Client: The target is the PTS lactose/cellobiose transporter subunit IIA from Clostridium: MNEELIVMDIIVSAGEAKGYLYEALSKAKEGKFEEVDALFEKAEEALGRAHDIQTSLITREANGEKLNVSILFVHSQDHLMTCMSEKNLIREIIEMRRERQA

The starting nanobody, numbered sequentially along the chain, is: QVQLVESGGGLVQPGGSLRLSCAASGSLADMMLVGWYRQAPGEQRESVASMFLDDTGAYADSVKGRFTISRDNAKNTVALQMNSLKPEDTAVYYCHAWEESRSYDRLYWGQGTQVTVSS

The predicted pose of the binder on its target:
Amino acid sequence: MNEELIVMDIIVSAGEAKGYLYEALSKAKEGKFEEVDALFEKAEEALGRAHDIQTSLITREANGEKLNVSILFVHSQDHLMTCMSEKNLIREIIEMRRERQA
Amino acid sequence: QVQLVESGGGLVQPGGSLRLSCAASGSLADMMLVGWYRQAPGEQRESVASMFLDDTGAYADSVKGRFTISRDNAKNTVALQMNSLKPEDTAVYYCHAWEESRSYDRLYWGQGTQVTVSS
């Protein structure tokens, strides 16, 4: 297994998702909600890729494989987890703005 | 903002070689990770090679021993030397870089360069 590629893949996928999330928030602030839904779908696709990578690692560890865990590896988890948290919060903020527009 | 521009793609016969280059409009010295992804039509994007700072690089199993990533911070370029090319290496290749600092992180992508391996 190539841990550096795994780390890079997680960081890149989470970073891509975060970009879409903040773009969606920007469009919601402008009242362009038709664009928001499409951007959120892209964010969830990118985050799903990062999550699938994490799930595969958990499965391999559960099957007895010893994974090499570096500080950079842990840092990639920070990117994934903070992106998931930001997604949930941004969704709520967008819904609050959508309700005020209604 | 940093722009990444790939070059060096093209049509090549099986067993041939290509050298891809990625030029950055800003300093690569601030990029913690640089690397290459590829995507064939109808397939998901896959990581090919990556480099943390100036280390030796990491490679997908499918290209290990055939591809070599390198970077030249003086010229702000990242390169991918591709040897012993196979038809399954046919894809659009994308350069990317991850910039991270105390107040700023950002993912940059190139527009892609086509590599076609065909007899």

Consultant: All structures and binding effects here are computed predictions, not measurements.

Client: The binder's Leu107, in CDR3, rests on target Val12 and Glu16, while Gly35 in CDR1 makes no lasting contact. With G35K and L107I, would the complex be more or less stable?

Consultant: Less stable, by prediction. The mutant has no reliably modelled position on the target, so contacts cannot tell us which change is responsible.

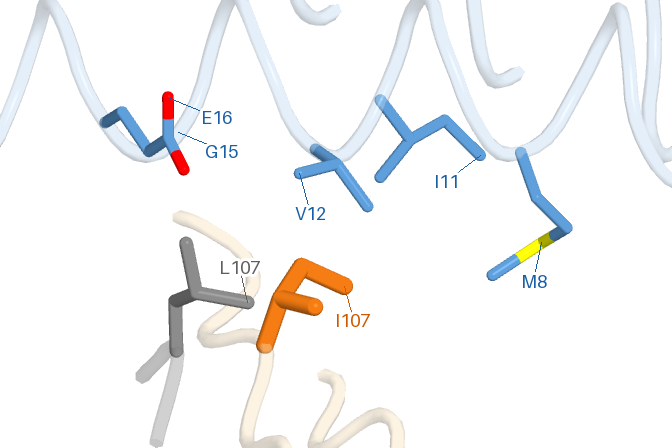
L107I is shown with the old side chain in gray, the new one in orange, and target Met8, Ile11, Val12, Gly15 and Glu16 in blue. The close-ups each come from a single predicted structure, whose polar contacts are dashed; the description keeps to bonds found in a majority of the models.

Client: In CDR2, Asp55 lies near the target's similarly charged Glu4, and Ala58 touches Glu4 and Leu5. I wonder whether D55E and A58G, with L107V, make a weaker binder.

Consultant: Yes, a weaker one is predicted, and its placement is uncertain. Glutamate keeps the potential charge repulsion, while the other changes remove nonpolar surface, so any of them could contribute.

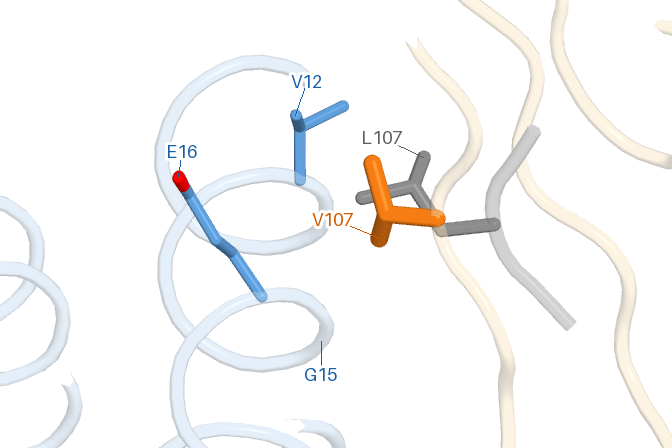
L107V is shown with target Val12, Gly15 and Glu16.

Client: Also in CDR2, Ser50 meets target Met8, and Tyr59 grazes Asn2 and Leu5. Briefly: S50I plus Y59H, and binding?

Consultant: The pair is predicted to impair it. No dependable arrangement emerges, leaving the cause open.

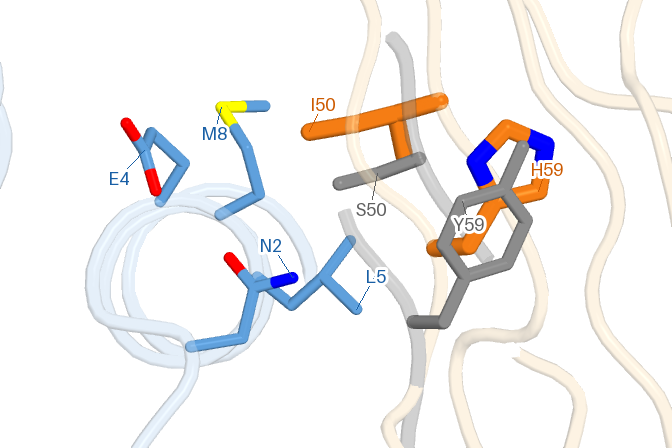
S50I and Y59H are shown with target Asn2, Glu4, Leu5 and Met8.

Client: Met32 in CDR1 has no steady partner, and Asp105 in CDR3 only brushes target His79. Is binding worse or better with M32L, S50Y and D105L?

Consultant: Worse, as computed, with no trustworthy placement. Tyrosine might be too large for the serine's spot beside target Met8, but its effect is not isolated.

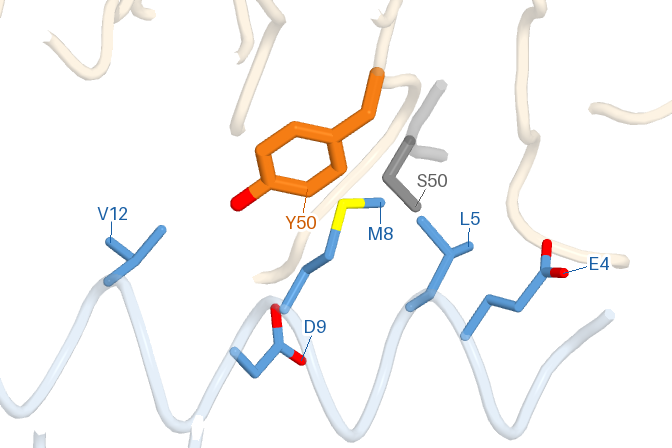
S50Y is shown with target Glu4, Leu5, Met8, Asp9 and Val12.

Client: Gly57 in CDR2 makes no consistent contact. Is G57A, with L107V at the contact with target Val12 and Glu16, expected to increase affinity?

Consultant: No, a decrease is expected. The geometry is unresolved, though the shorter valine may cover less of the target helix in this setting.

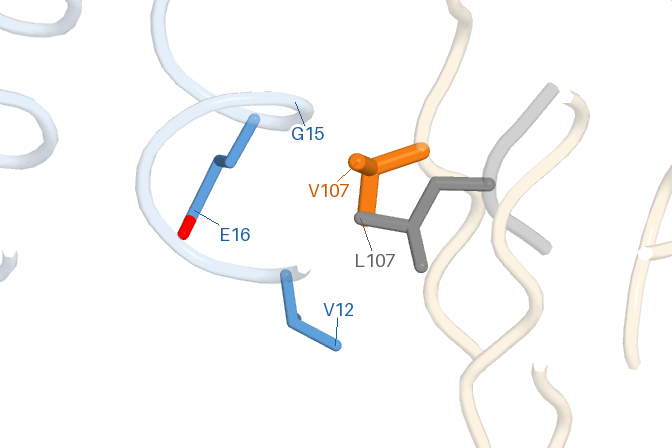
L107V is shown beside target Val12, Gly15 and Glu16.

Client: Returning to the binder's unengaged Gly35 and to Leu107, should G35L with L107K be considered a downgrade?

Consultant: Yes, a large predicted downgrade, so the starting design remains the current lead. Lysine could in principle pair with target Glu16, but there is no credible structure to support that or explain the loss.

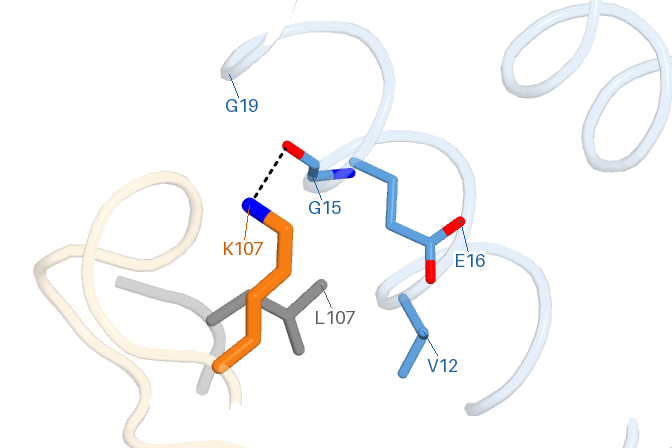
L107K is shown with target Val12, Gly15, Glu16 and Gly19.

Client: Trp98 in CDR3 lies against target Ile11, Gly15 and His79, while the binder's Asp105 hardly reaches His79. Would W98L and D105M make the complex more or less stable?

Consultant: More stable, by prediction, and this mutant becomes the current lead. Leu98 only skims target Ile11 and His79, but Met105 settles against His79, and framework Asp61 gains a hydrogen bond to the backbone of target Met1. A longer nonpolar side chain may cover the histidine ring better than aspartate, although neither change can take the credit alone.

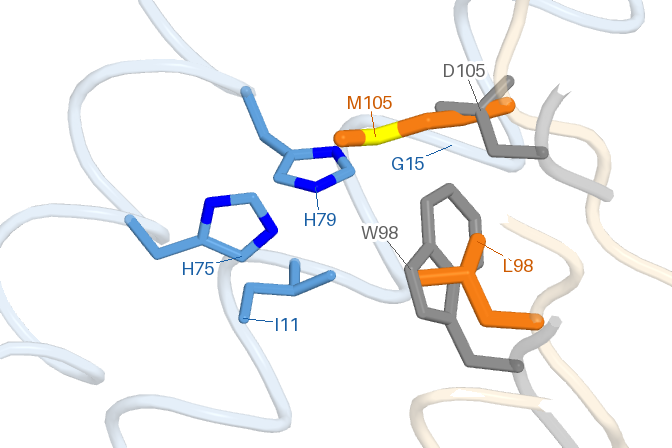
W98L and D105M are shown with target Ile11, Gly15, His75 and His79.

Client: Leu33 in CDR1 contacts target Met8 and Ile11. Can you tell me whether L33V, with L98I at that lightly engaged leucine, weakens the binder?

Consultant: Yes, it is predicted to be weaker, and its orientation is unclear. Both replacements branch nearer the backbone than leucine, which may make target Ile11 harder to reach.

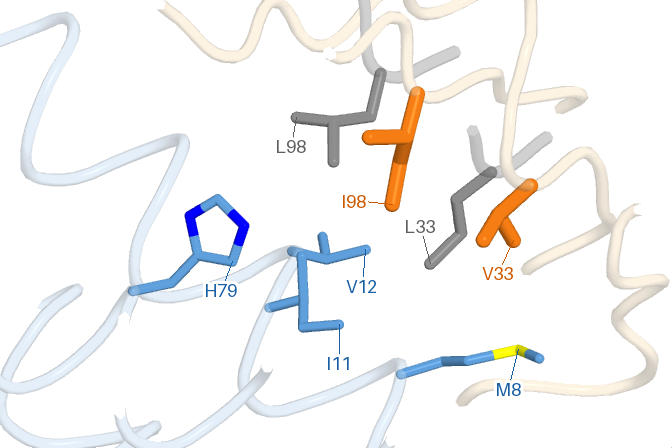
L33V and L98I are shown with target Met8, Ile11, Val12 and His79.

Client: Glu100 in CDR3 hydrogen-bonds to target His75, whereas Thr56 in CDR2 has no regular contact. In short, what do T56I and E100D do to binding?

Consultant: They impair it in the prediction. Ile56 remains unengaged, and Asp100 merely grazes target His75 and His79. Aspartate is one carbon shorter, which plausibly costs the hydrogen bond here. The binder's Asp55 no longer sits close to target Glu4, but any relief is insufficient.

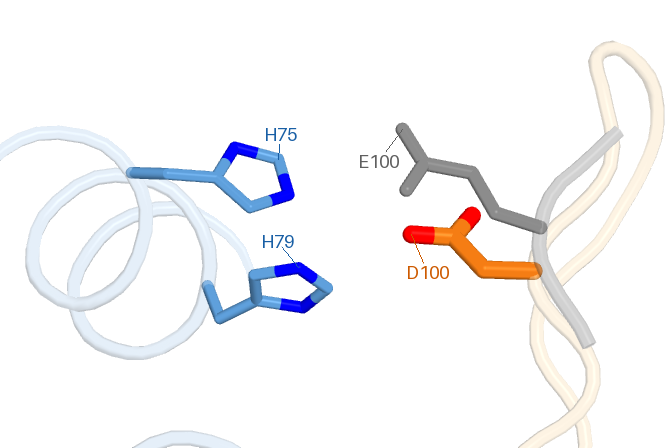
E100D is shown with target His75 and His79.

Client: The binder's Ala58 sits against target Glu4 and Leu5, and its Tyr59 lightly touches Asn2 and Leu5. Is binding worse or better with A58W and Y59L?

Consultant: Far worse, as modelled. The mutant cannot be placed with confidence, but tryptophan may overcrowd a site that accommodates alanine's methyl group.

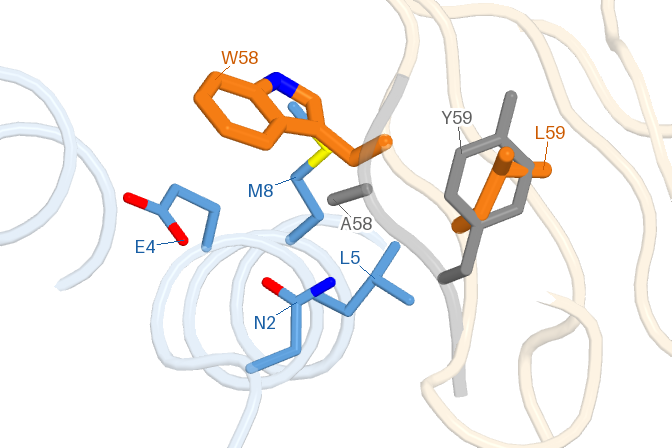
A58W and Y59L are shown with target Asn2, Glu4, Leu5 and Met8.

Client: His96 in CDR3 just reaches target Val12, Leu107 now covers target Val12, Gly15 and Glu16, and Gly57 still lacks a partner. Are G57A, H96F and L107V expected to increase affinity?

Consultant: Yes, a large increase is expected, and all three enter the current lead. Phe96 presses on target Val12, Val107 keeps Gly15 and Glu16, and Ala57 stays unengaged. The binder's Leu98 now nestles against Ile11 and Val12, and framework Arg45 hydrogen-bonds to target Ser13, although Leu33 loses target Ile11 and Ser50 loses Met8.

Phenylalanine probably suits the nonpolar valine better than polar histidine does. G57A and L107V lose when paired in the starting design, which points toward H96F, but binder positions 98 and 105 also differ between those mutants.

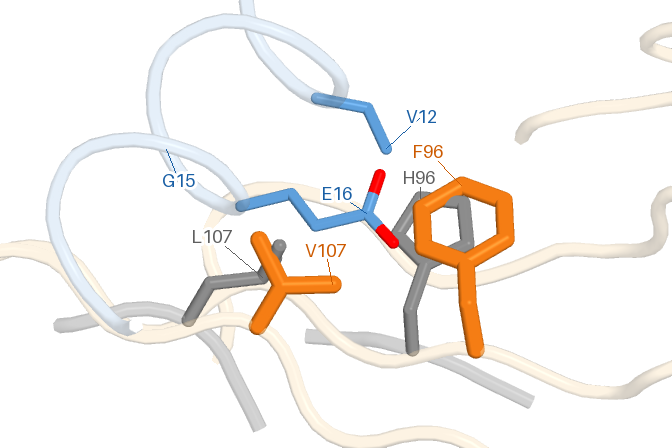
L107V and H96F are shown with target Val12, Gly15 and Glu16.

Client: Phe52 in CDR2 now touches target Met8, and Met105 lies on target Gly15 and His79. Is F52Y with M105I a downgrade from the current lead?

Consultant: No, a predicted upgrade, and both are carried forward. Tyr52 only brushes target Met8 and Leu72, while Ile105 keeps Gly15 and His79 and adds Lys18. The binder's Leu33 regains target Ile11, and Ala58 meets target Glu4. Broader packing may explain the gain, though the two changes are not separated.

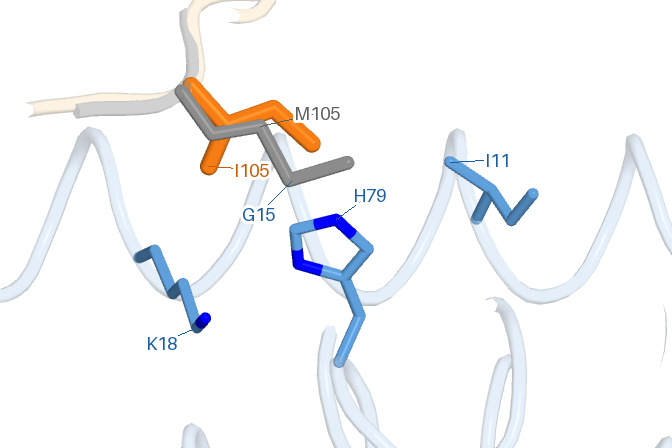
M105I is shown with target Ile11, Gly15, Lys18 and His79.

Client: If Y52H and I105L replace those same binder residues, is the complex more or less stable?

Consultant: Less stable, as computed. His52 has no lasting contact, and Leu105 trades target Lys18 for Ile11 and Ala14. Elsewhere, the binder's Leu33, Ser47 and Leu98 lose target Ile11, Leu5 and Val12, respectively. The local gains seem to come at the expense of the wider fit.

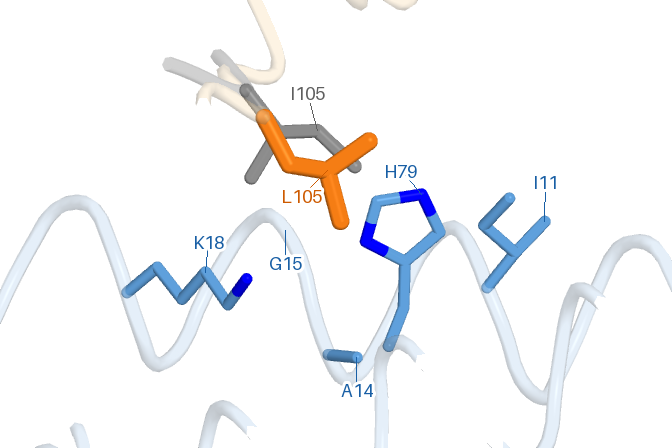
I105L is shown with target Ile11, Ala14, Gly15, Lys18 and His79.

Client: The binder's Leu33 covers target Met8 and Ile11, Ser50 grazes Leu5 and Met8, and Phe96 rests on Val12. Might L33I, S50E and F96Y make a weaker binder?

Consultant: Yes, much weaker, by prediction. Ile33 keeps only target Met8, Tyr96 scarcely reaches Val12, and Glu50 lies against Leu5 and Met8. Placing a charge against nonpolar side chains while loosening hydrophobic contacts is probably costly.

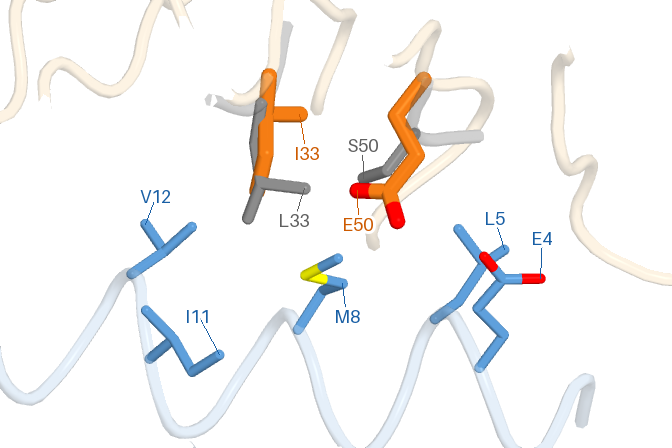
L33I and S50E are shown with target Glu4, Leu5, Met8, Ile11 and Val12.

Client: The binder's Tyr59 now has a backbone hydrogen bond to target Asn2, Ile105 spans Gly15, Lys18 and His79, and Ser50 remains lightly engaged. Briefly: S50N, Y59L and I105V, and binding?

Consultant: They are predicted to impair it greatly. Asn50 meets target Leu5, but Leu59 lacks the hydrogen bond and Val105 retains only target His79. Valine may be too short to span that patch, and a side-chain change at 59 may shift the backbone.

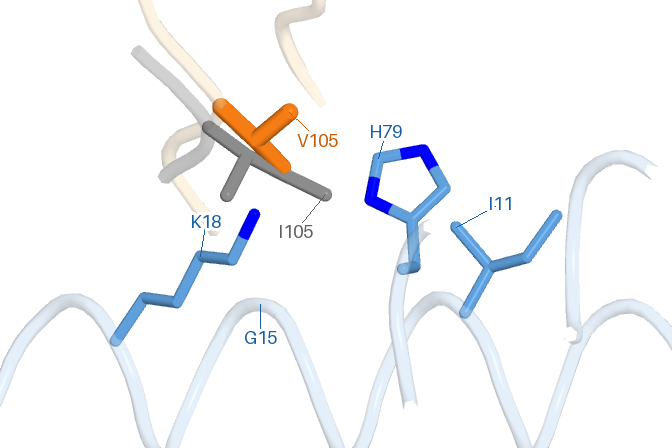
I105V is shown with target Ile11, Gly15, Lys18 and His79.

Client: The binder's Ala58 touches target Glu4 and Leu5, Glu100 hydrogen-bonds to His75 and His79, and Val107 covers Val12, Gly15 and Glu16. Is binding worse or better with A58G, E100D and V107H?

Consultant: Worse, in the prediction. Gly58 makes only glancing contacts, and His107 shifts to target Ile11 and Gly15. Asp100 keeps both hydrogen bonds, so aspartate can reach here, but it no longer lies against target His75. Lost packing may outweigh new hydrogen bonds from the binder's Ser47 and Ser50.

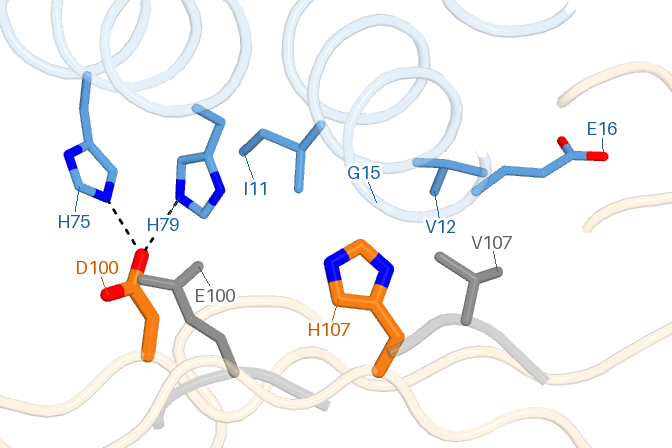
V107H and E100D are shown with target Ile11, Val12, Gly15, Glu16, His75 and His79.

Client: The binder's Leu98 sits on target Ile11 and Val12, and Glu100 bonds to the two histidines. Are L98V and E100Y expected to increase affinity?

Consultant: No, a large decrease is expected. Val98 hardly reaches target Val12, and Tyr100 touches both histidines without hydrogen-bonding to them. The mutant probably suffers from losing nonpolar reach and polar anchoring together.

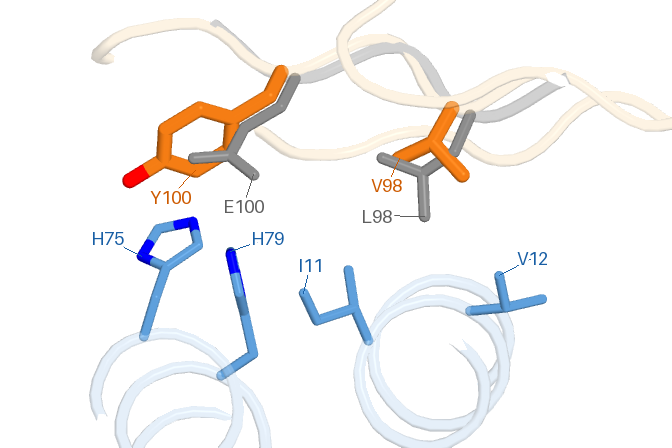
E100Y and L98V are shown with target Ile11, Val12, His75 and His79.

Client: The binder's Met32 now leans on target His75, with Ala58 on Glu4 and Leu5, and Leu98 on Ile11 and Val12. Should the M32S, A58Y and L98W mutant count as a downgrade?

Consultant: Yes, a steep predicted downgrade. Ser32 loses target His75, and Tyr58 exchanges Leu5 for Met8. Trp98 contacts target Ile11, Val12 and His79 and bonds to the Ile11 backbone, yet the binder's Leu33, Glu100 and Ile105 each lose some packing. The larger rings may displace their neighbours.

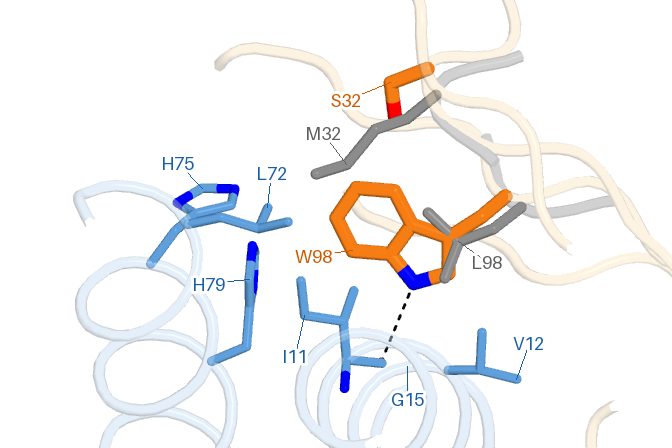
L98W and M32S are shown with target Ile11, Val12, Gly15, Leu72, His75 and His79.

Client: The binder's Ser50 skims target Leu5 and Met8, and Val107 lies over Val12, Gly15 and Glu16. Would S50V and V107Y leave the complex more or less stable?

Consultant: Less stable, as modelled. Val50 fits against target Leu5 and Met8, and Tyr107 reaches Ile11 and Gly15 and hydrogen-bonds to Lys18 and His79. However, the binder's Leu33 loses Met8 and Ile11, and framework Tyr37 loses its hydrogen bond to target Asp9. The binder appears to shift, sacrificing established contacts for new ones.

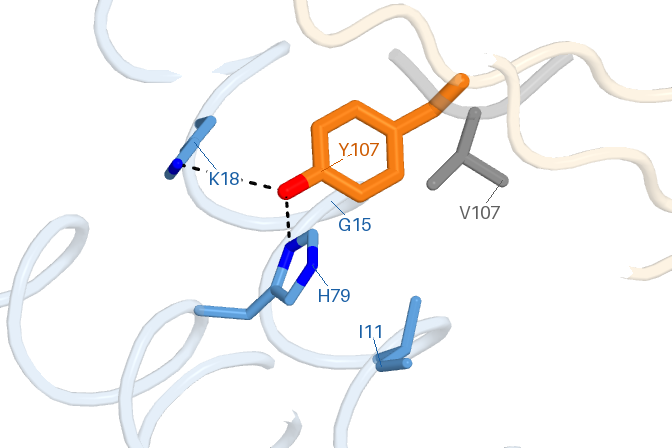
V107Y is shown with target Ile11, Gly15, Lys18 and His79, with the old binder laid onto the new pose.

Client: Which design is best overall?

Consultant: The current lead, carrying F52Y, G57A, H96F, W98L, D105I and L107V. It is predicted to bind far better than the start, with a confidently modelled interface: QVQLVESGGGLVQPGGSLRLSCAASGSLADMMLVGWYRQAPGEQRESVASMYLDDTAAYADSVKGRFTISRDNAKNTVALQMNSLKPEDTAVYYCFALEESRSYIRVYWGQGTQVTVSS

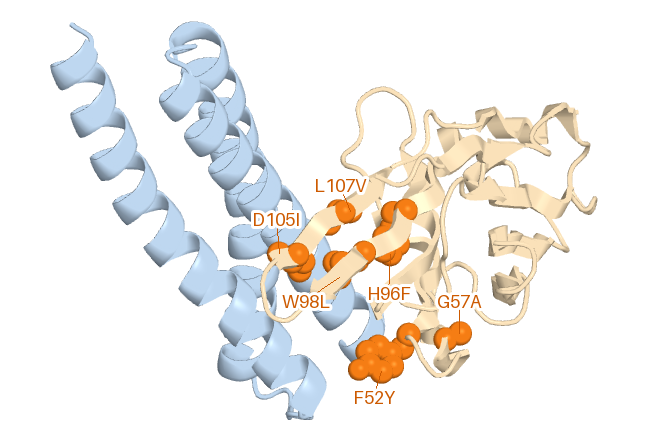
The whole final complex is shown with the target in pale blue, the binder in pale orange, and side chains that differ from the start as orange spheres.

Client: What does this target want from a binder?

Consultant: The predictions favor nonpolar coverage of the target helix bearing Met8, Ile11, Val12 and Gly15. The binder supplies it with leucines at 33 and 98, phenylalanine at 96, isoleucine at 105 and, in that company, valine at 107. Small Ala58 fits against target Glu4 and Leu5, and Met32 against target His75.

They also favor keeping the surrounding polar contacts: binder Glu100 with target His75 and His79, Tyr37 with Asp9, Arg45 with Ser13 and Glu16, Trp109 with Glu16, and Tyr59 and Asp61 with the target's N-terminus.

They disfavor mutants with large rings or glycine at binder position 58, anything larger than serine at 50, replacements for Glu100, or valine at 33, 98 or 105. Because the changes come in groups, these are inferences about individual positions, but new contacts repeatedly fail to help when existing packing is lost.